Interviewer: The target is ribosomal silencing factor RsfS: MDNFNDSKALAIEIAKILDKKKAQDVRVLKVESLTVLTDYFVIASGTSTTQVASLADEVEYELSQRGLEPYSTEGHDTKNWVLLDYSNVIVHVFVPNSRAYYDLEHLWADGEPVDISEYLTPDSSIE

The starting minibinder is: MTVLEAAKEALELLQKREFSEEEKERSTELMDKILEEIPDEIDEEYGEKFRNLRNTDFDSGSYGNRKYRGMGALNQIIKRLQ

Predicted complex (target, then binder):
């Protein structure tokens, strides 16, 4: 069983799962200084409600194989914005129009972006 | 109490995953005060997102989504009031 008490490592692992599953615009935002509810947001887009659901399902599946289940999940009925609450990391998967409309990244802009470029596959180099 | 004091207390109460009935009632009172009393320019920018949280039942299947958006707005309201 992985040590999921490392919030940053968990956030990066989720970002890698999302990137491997072809999520768009994967971001990790450190929000520990702004709220006691969680340490990090992982934010990504799927191109359709079908892909949003698939991305969220893949995160849940892979983490479940390692013994981690979310505290709660929301948004499965509409799939425009699916939230997975892993306590110290909150995963947000949007369709692009919903991501722009709900504007979560602007509202939490005082958080610290985490540079995850070394962990992600560039679009042009997908093998 | 000032609107800034109400906003800070509301933020503290809303930073939980589970609420007593007393906490639900107090946070609702505080959110109503904030929405009534924040300056118009702050309300135009952040009020709708925060009002959306105020109008969502604590037991709703979308409460968490509304909460993170509303708390983000509340953080910005507090910043603008300081």
């Amino acid at each position: 069983m992985d040590n999921f008490n490392d919030s940053k490592a968990l956030a990066i692992e989720i970002a890698k799962i999302l990137d491997k599953k072809k999520a768009q615009d994967v971001r990790v935002l450190k929000v520990e200084s702004l709220t006691v509810l969680t340490d990090y947001f992982v934010i990504a887009s799927g191109t359709s409600t079908t892909q949003v659901a698939s991305l969220a399902d893949e995160v849940e599946y892979e983490l479940s194989q390692r013994g981690l289940e979310p505290y709660s999940t929301e948004g499965h009925d509409t799939k425009n914005w699916v939230l997975l609450d892993y306590s110290n990391v909150i995963v947000h998967v949007f369709v692009p129009n919903s991501r722009a409309y709900y504007d979560l990244e602007h509202l939490w802009a005082d958080g610290e972006p985490v540079d995850i470029s070394e962990y992600l596959t560039p679009d042009s180099s997908i093998e | 109490m000032t609107v800034l004091e109400a906003a800070k207390e509301a933020l503290e109460l809303l930073q939980k995953r589970e609420f007593s009935e007393e906490e639900k009632e107090r946070s609702t009172e505080l959110m109503d005060k904030i929405l009534e009393e924040i300056p118009d320019e702050i309300d135009e920018e952040y009020g709708e997102k925060f009002r959306n949280l105020r109008n969502t039942d604590f037991d709703s299947g979308s409460y968490g989504n509304r909460k993170y958006r509303g708390m983000g707005a509340l953080n910005q309201i507090i910043k603008r009031l300081q």

Designer: All structures and binding changes here are computed predictions, not laboratory measurements.

Interviewer: The first mutant has tryptophan in place of Glu18, a binder loop residue that hydrogen-bonds to the target's Tyr71. Could this weaken the interaction?

Designer: Yes, it is predicted to. Tryptophan finds no steady contact with the target, so the lost hydrogen bond is the likely cost. The starting design stays.

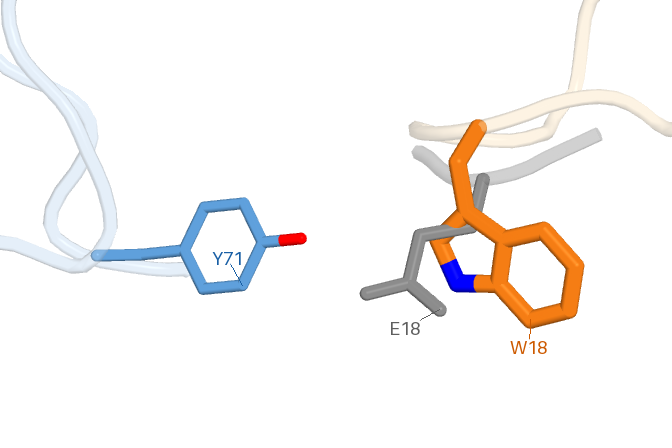
Tryptophan in place of Glu18 near target Tyr71, with the old side chain gray, the new one orange and target residues blue. The close-ups each come from a single predicted structure, whose polar contacts are dashed; the text goes by what most predictions agree on, which may be fewer bonds.

Interviewer: In the same loop, Arg17 forms a salt bridge with target Asp85, hydrogen-bonds to the backbone of Leu37 and Ser87, and rests against Leu37 and Tyr71. How does leucine in place of Arg17 alter the interaction?

Designer: The predicted interaction is greatly diminished, and the binder has no reliable placement. Leucine offers neither charge nor side-chain hydrogen bonds, which this site probably needs.

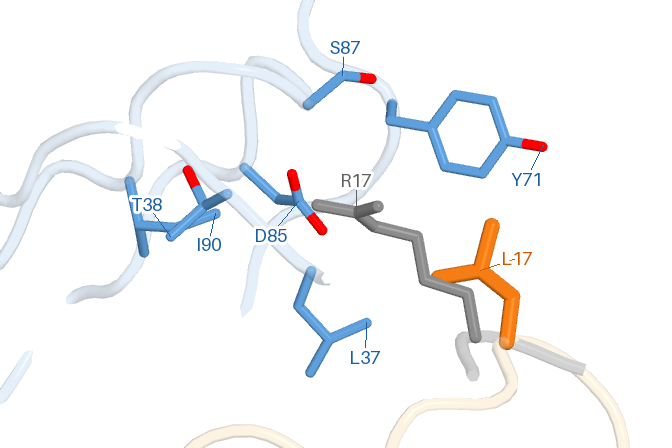
Leucine in place of Arg17, with target Leu37, Tyr71, Asp85 and Ser87.

Interviewer: The neighboring Lys16 only grazes target Leu37. Is methionine in place of Lys16 a gain, a loss or neutral for binding?

Designer: A predicted loss. Methionine grazes Leu37 too, so the contacts don't explain it.

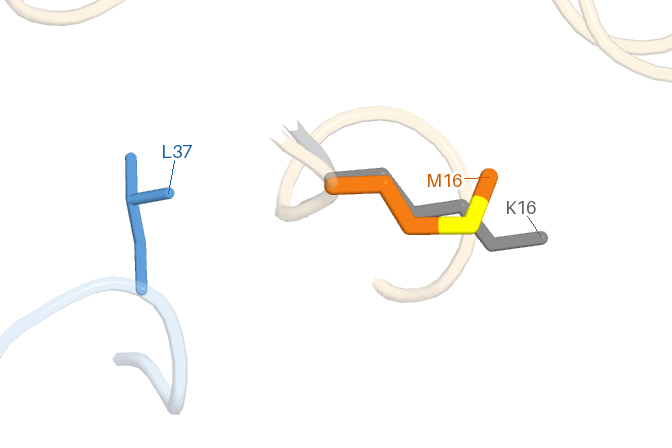
Methionine in place of Lys16, beside target Leu37.

Interviewer: Tyr46, in the binder's third helix, lies against target Leu107. Does histidine in place of Tyr46 make a weaker or stronger partner?

Designer: Weaker, the prediction suggests. Histidine hardly reaches Leu107, and binder Arg69 loses its hydrogen bond to the backbone of target Tyr102. A smaller, more polar ring probably covers the leucine less well.

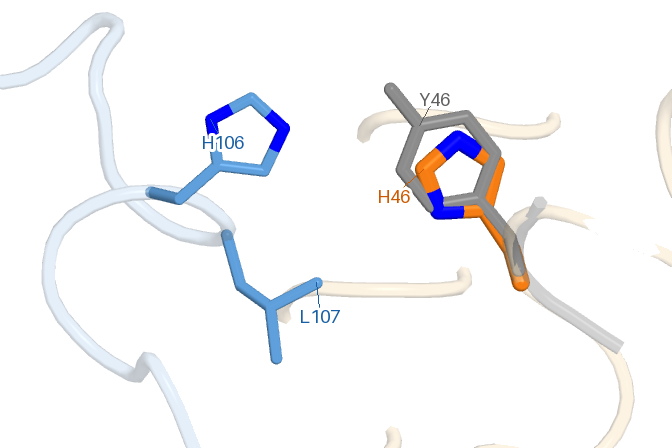
Histidine in place of Tyr46, with target His106 and Leu107.

Interviewer: Gln76, in the binder's fourth helix, touches target Leu107 and hydrogen-bonds to its backbone and to Asp110. With leucine in place of Gln76, plus isoleucine in place of the salt-bridging Arg17, would the binder hold on more firmly?

Designer: No, it is expected to hold far less firmly, and no trustworthy bound arrangement emerges. Losing Arg17 may be enough, given the earlier leucine there, but the two effects can't be separated.

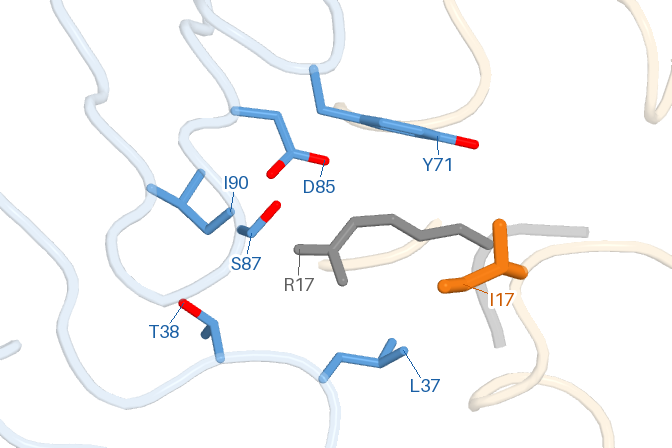
Isoleucine in place of Arg17, with target Leu37, Tyr71, Asp85 and Ser87.

Interviewer: The binder's loop residue Gln15 touches target Thr35 and Val36, hydrogen-bonding to both. Its fourth-helix Asn65 contacts target Trp81 and Leu83 and hydrogen-bonds to Glu74 and the Trp81 backbone. Judge tryptophan in place of Gln15 with isoleucine in place of Asn65: does binding drop?

Designer: Yes, predicted binding drops. Tryptophan keeps the Thr35 bond but trades Val36 for target Leu37 and Trp108, while isoleucine loses the Trp81 bond. Binder Arg17, Met71 and Gln76 also shed contacts. The missing hydrogen bonds may matter, though neither mutation can be singled out.

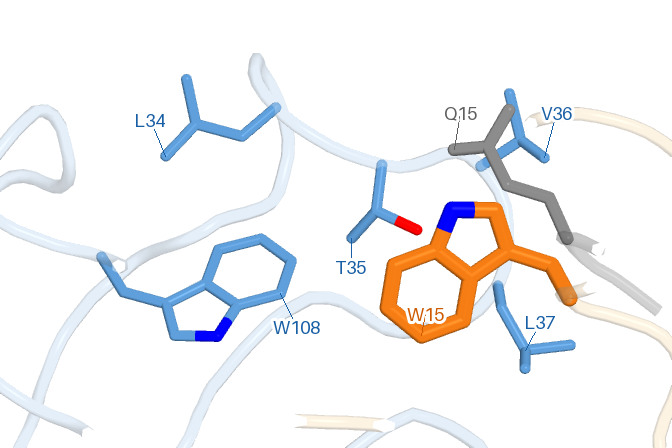
Tryptophan in place of Gln15, with target Thr35, Val36, Leu37 and Trp108.

Interviewer: Could threonine in place of Gln76, the residue bonded to target Leu107 and Asp110, weaken the interaction?

Designer: Yes, the prediction is weaker. Threonine makes neither hydrogen bond and only brushes Leu107. It is polar, but probably too short to span the gap.

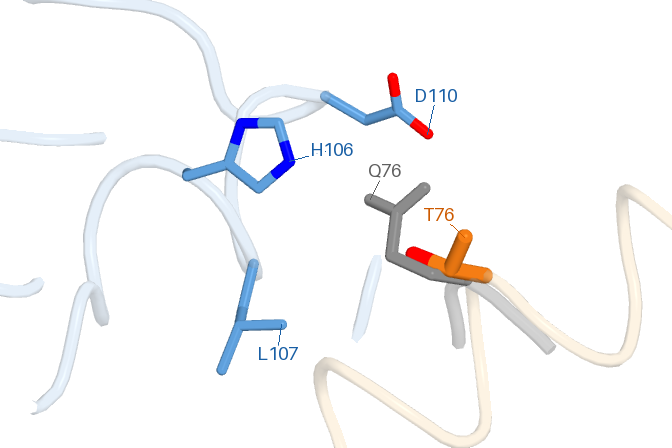
Threonine in place of Gln76, with target Leu107 and Asp110.

Interviewer: Asn75, in the binder's fourth helix, scarcely meets target Leu34 and Trp108. How does tyrosine in place of Asn75 alter the interaction?

Designer: It leaves the modelled interaction essentially unaltered. Tyrosine settles against target Leu34 and Asp110, while binder Tyr68 loses touch with target His92. New contact evidently doesn't guarantee a benefit, and the start remains the best design so far.

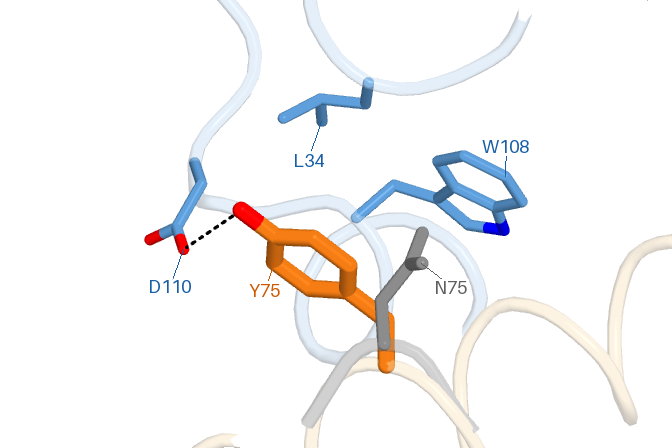
Tyrosine in place of Asn75, with target Leu34, Trp108 and Asp110.

Interviewer: Gly72, on that same helix, lightly touches target Leu107 and Trp108. Would you label isoleucine in place of Gly72 a gain, a loss or neutral?

Designer: A large predicted loss, with no dependable docking. Glycine probably lets the helix sit close to the target, leaving no room for a bulky side chain.

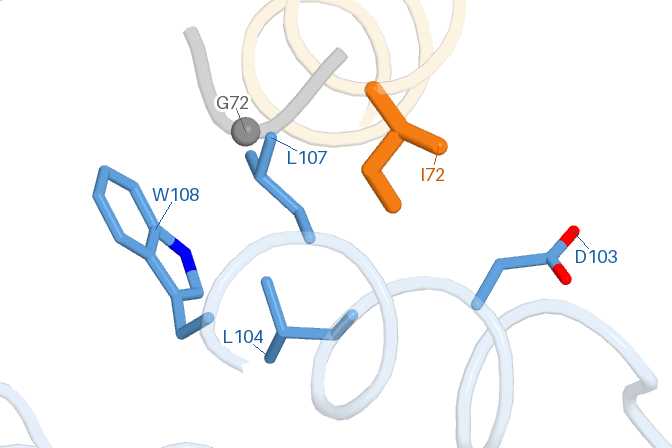
Isoleucine in place of Gly72, with target Leu104, Leu107 and Trp108.

Interviewer: Next is arginine in place of Asn65, which contacts target Glu74, Trp81 and Leu83. Is this mutant a weaker or stronger partner?

Designer: Far stronger, by prediction. Arginine keeps those contacts, lies along Glu74 and forms a salt bridge with it. Binder Arg69 also gains a hydrogen bond to the backbone of target Tyr101. Adding a charge pair while preserving the existing bonds likely explains the gain. This becomes the best design so far.

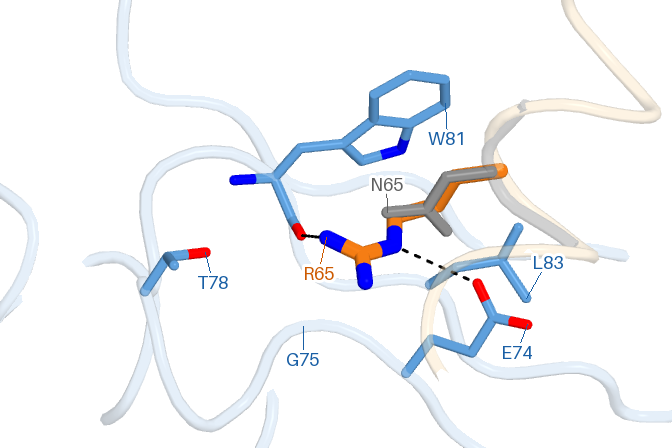
Arginine in place of Asn65, with target Glu74, Trp81 and Leu83.

Interviewer: The binder's fourth-helix Arg69 now bonds to the backbone of target Tyr101 and Tyr102 and leans on Tyr102. Would lysine in place of Arg69, with glycine in place of the loosely engaged Asn75, give a firmer hold?

Designer: No, a looser one is predicted. Lysine still meets Tyr102 but makes neither bond, glycine has no steady contact, and binder Gln76 loses its bond to target Asp110. Glycine may also destabilize the helix, but either mutation could be responsible.

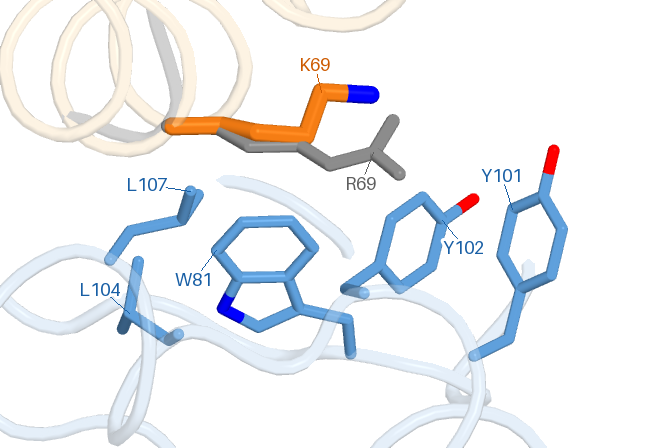
Lysine in place of Arg69, with target Tyr101 and Tyr102.

Interviewer: On the same helix, Lys67 skims target Leu37, as Gly72 does Leu107 and Trp108. Judge isoleucine in place of Lys67 with glutamate in place of Gly72: does binding drop?

Designer: Yes, computed binding drops sharply, and the binder's position becomes uncertain. Crowding at position 72 would fit the earlier isoleucine there, although the mutation at 67 may contribute.

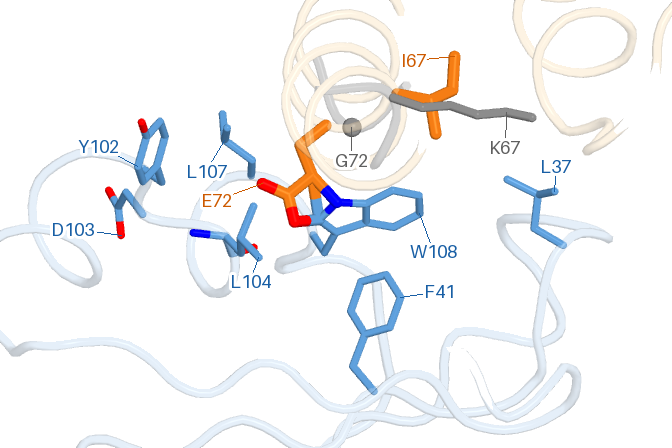
Glutamate in place of Gly72 and isoleucine in place of Lys67, with target Leu37, Leu107 and Trp108.

Interviewer: Could leucine in place of Asn75, which hardly reaches target Leu34 and Trp108, weaken the interaction?

Designer: Unlikely; it is predicted to strengthen it. Leucine nestles against both, although binder Gln76 loses its bond to target Asp110. It seems to fit this hydrophobic patch better than tyrosine, which didn't engage Trp108. Leu75 joins Arg65 in the best design so far.

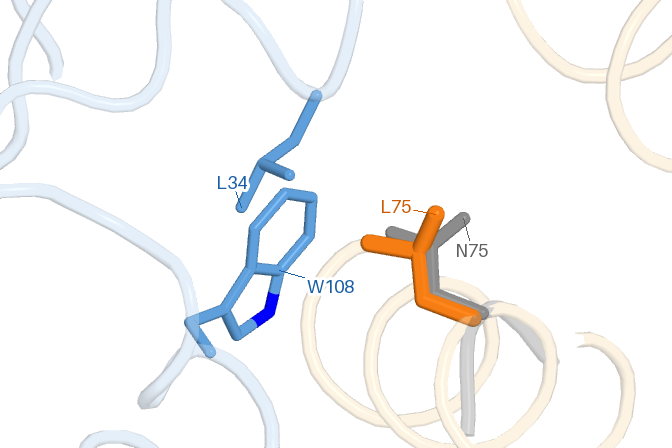
Leucine in place of Asn75, with target Leu34 and Trp108.

Interviewer: Binder Gln15 still hydrogen-bonds to target Thr35 and the Val36 backbone. How does tryptophan in place of Gln15, this time alone, alter the interaction?

Designer: The modelled interaction is greatly diminished. Tryptophan rests on target Val36 and Leu37 without either bond. Binder Met71 also parts from Leu37, and binder Arg69 loses its bond to target Tyr101. The large ring probably fits poorly where a slimmer polar group sat.

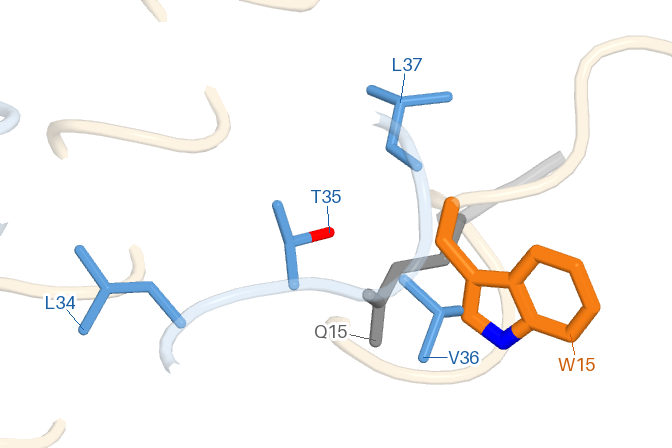
Tryptophan in place of Gln15, with target Thr35, Val36 and Leu37.

Interviewer: In the binder's fourth helix, Ser62 just brushes target Glu74, the salt-bridge partner of Arg65. Is valine in place of Ser62 with asparagine in place of Arg65 a gain, a loss or neutral?

Designer: A large computed loss. Valine stays as marginal as serine, while asparagine gives up the salt bridge. That reversal is the likely cause, since arginine alone made such a difference earlier.

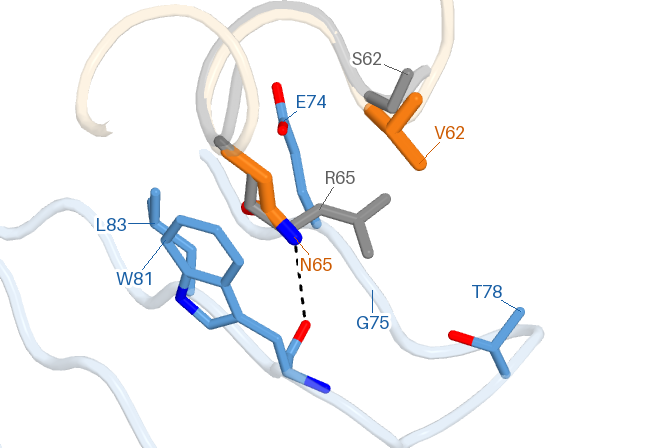
Asparagine in place of Arg65 and valine in place of Ser62, with target Glu74, Trp81 and Leu83.

Interviewer: Tyr63, on that helix, also grazes target Glu74, while binder Arg69 bonds to the backbone of target Tyr101 and Tyr102. Does phenylalanine in place of Tyr63 with valine in place of Arg69 make a weaker or stronger partner?

Designer: Stronger, it appears from the prediction. Phenylalanine still only grazes Glu74, and valine drops the bonds but sits against target Trp81 and Tyr102. From the binder's third helix, Glu48 now hydrogen-bonds to target Tyr101, while Lys49 bonds to that residue's backbone and touches Tyr102. Compact valine may make room for them, though neither mutation is tested alone. Both carry forward.

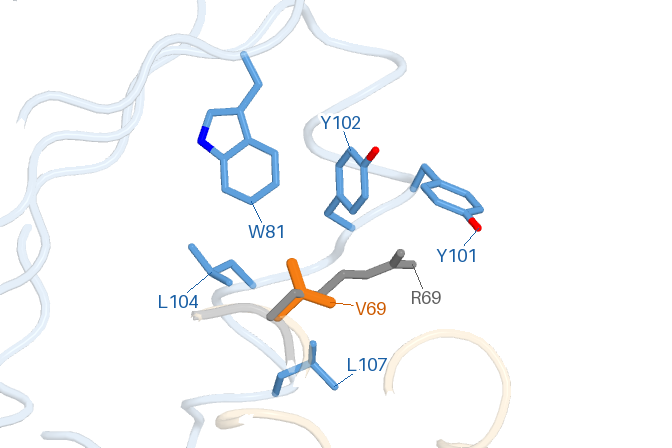
Valine in place of Arg69, with target Trp81, Tyr101 and Tyr102.

Interviewer: Take serine in place of Gln15, which bonds to target Thr35 and Val36, and methionine in place of Tyr46, which covers target Leu107. Would the binder hold on more firmly?

Designer: No, it is expected to hold about as firmly as before. Serine keeps only the Thr35 bond, methionine still covers Leu107, and binder Tyr68 regains contact with target His92. Each replacement may preserve enough of the old role. Neither is kept.

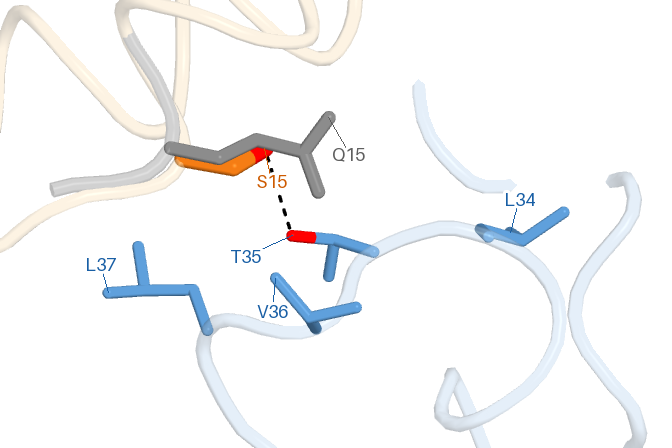
Serine in place of Gln15, with target Thr35 and Val36.

Interviewer: Judge arginine in place of Lys67, which only skims target Leu37: does binding drop?

Designer: No, predicted binding holds steady. Arginine meets Leu37 more fully, while binder Tyr68 trades packing against target Trp108 for His92. These shifts seem to bring no net benefit, so Lys67 stays.

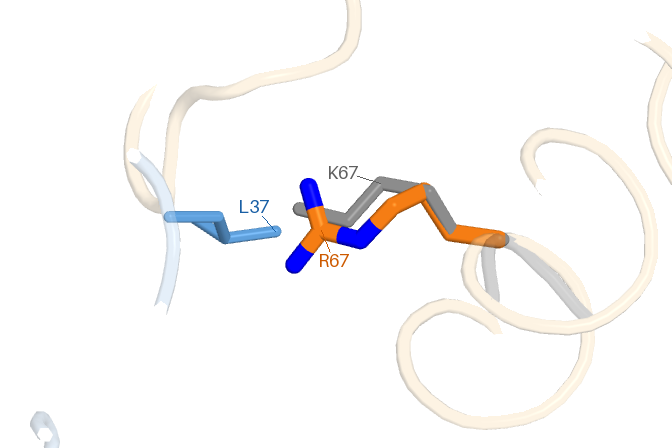
Arginine in place of Lys67, beside target Leu37.

Interviewer: Met71, in the binder's fourth helix, lies against target Leu37 and Trp108. Could isoleucine in place of Met71, with asparagine in place of Gln15 beside target Thr35 and Val36, weaken the interaction?

Designer: Unlikely; it is predicted to stay similar. Isoleucine keeps only Trp108, asparagine bonds to Thr35 and touches Val36 and Leu37, and binder Tyr68 picks up target His92. The changes may offset one another, and neither mutation is kept.

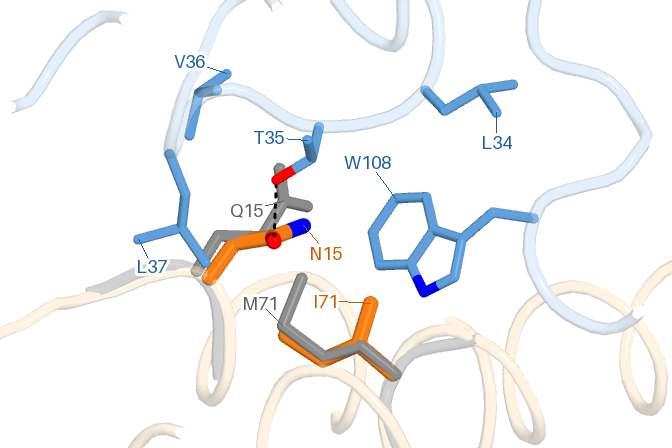
Asparagine in place of Gln15 and isoleucine in place of Met71, with target Thr35, Val36, Leu37 and Trp108.

Interviewer: Which design is best overall?

Designer: The one carrying Phe63, Arg65, Val69 and Leu75. Its interface is confidently modelled, and it is predicted to bind far better than the start. Its sequence is: MTVLEAAKEALELLQKREFSEEEKERSTELMDKILEEIPDEIDEEYGEKFRNLRNTDFDSGSFGRRKYVGMGALLQIIKRLQ

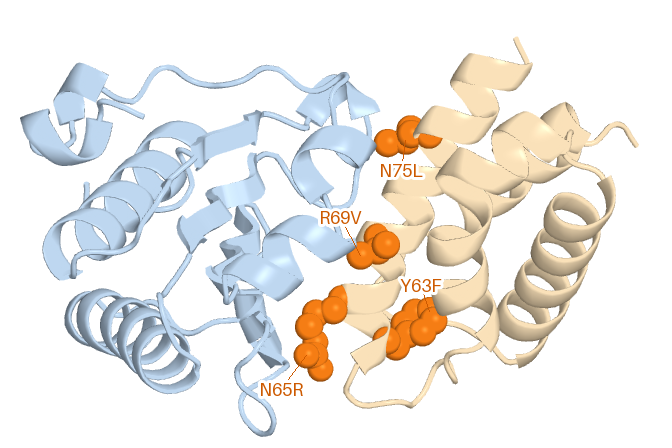
The whole final complex, with the target pale blue, the binder pale orange and side chains that differ from the start as orange spheres.

Interviewer: What does this target want from a binder?

Designer: The predictions favor arginines at binder positions 17 and 65, paired with the target's Asp85 and Glu74. They also favor hydrophobic contact along the fourth helix, notably leucine at 75 against target Leu34 and Trp108. Binder Met71 and Tyr68 extend that surface, the tyrosine reaching target Leu37, Phe41, Leu83, Ile90 and Trp108, though no mutant tests it. Valine at 69 is favored in company with phenylalanine at 63.

Around that core, they favor a modest polar side chain at 15 for target Thr35, lysine at 16, and glutamate at 18 for target Tyr71. The target's Leu107 appears to suit a sizeable hydrophobic group at binder position 46 and the reach of glutamine at 76.

The mutations to avoid, by these predictions, are those that remove either salt-bridging arginine, put tryptophan at 15 or add bulk at Gly72, where sparse contact probably doesn't mean spare room.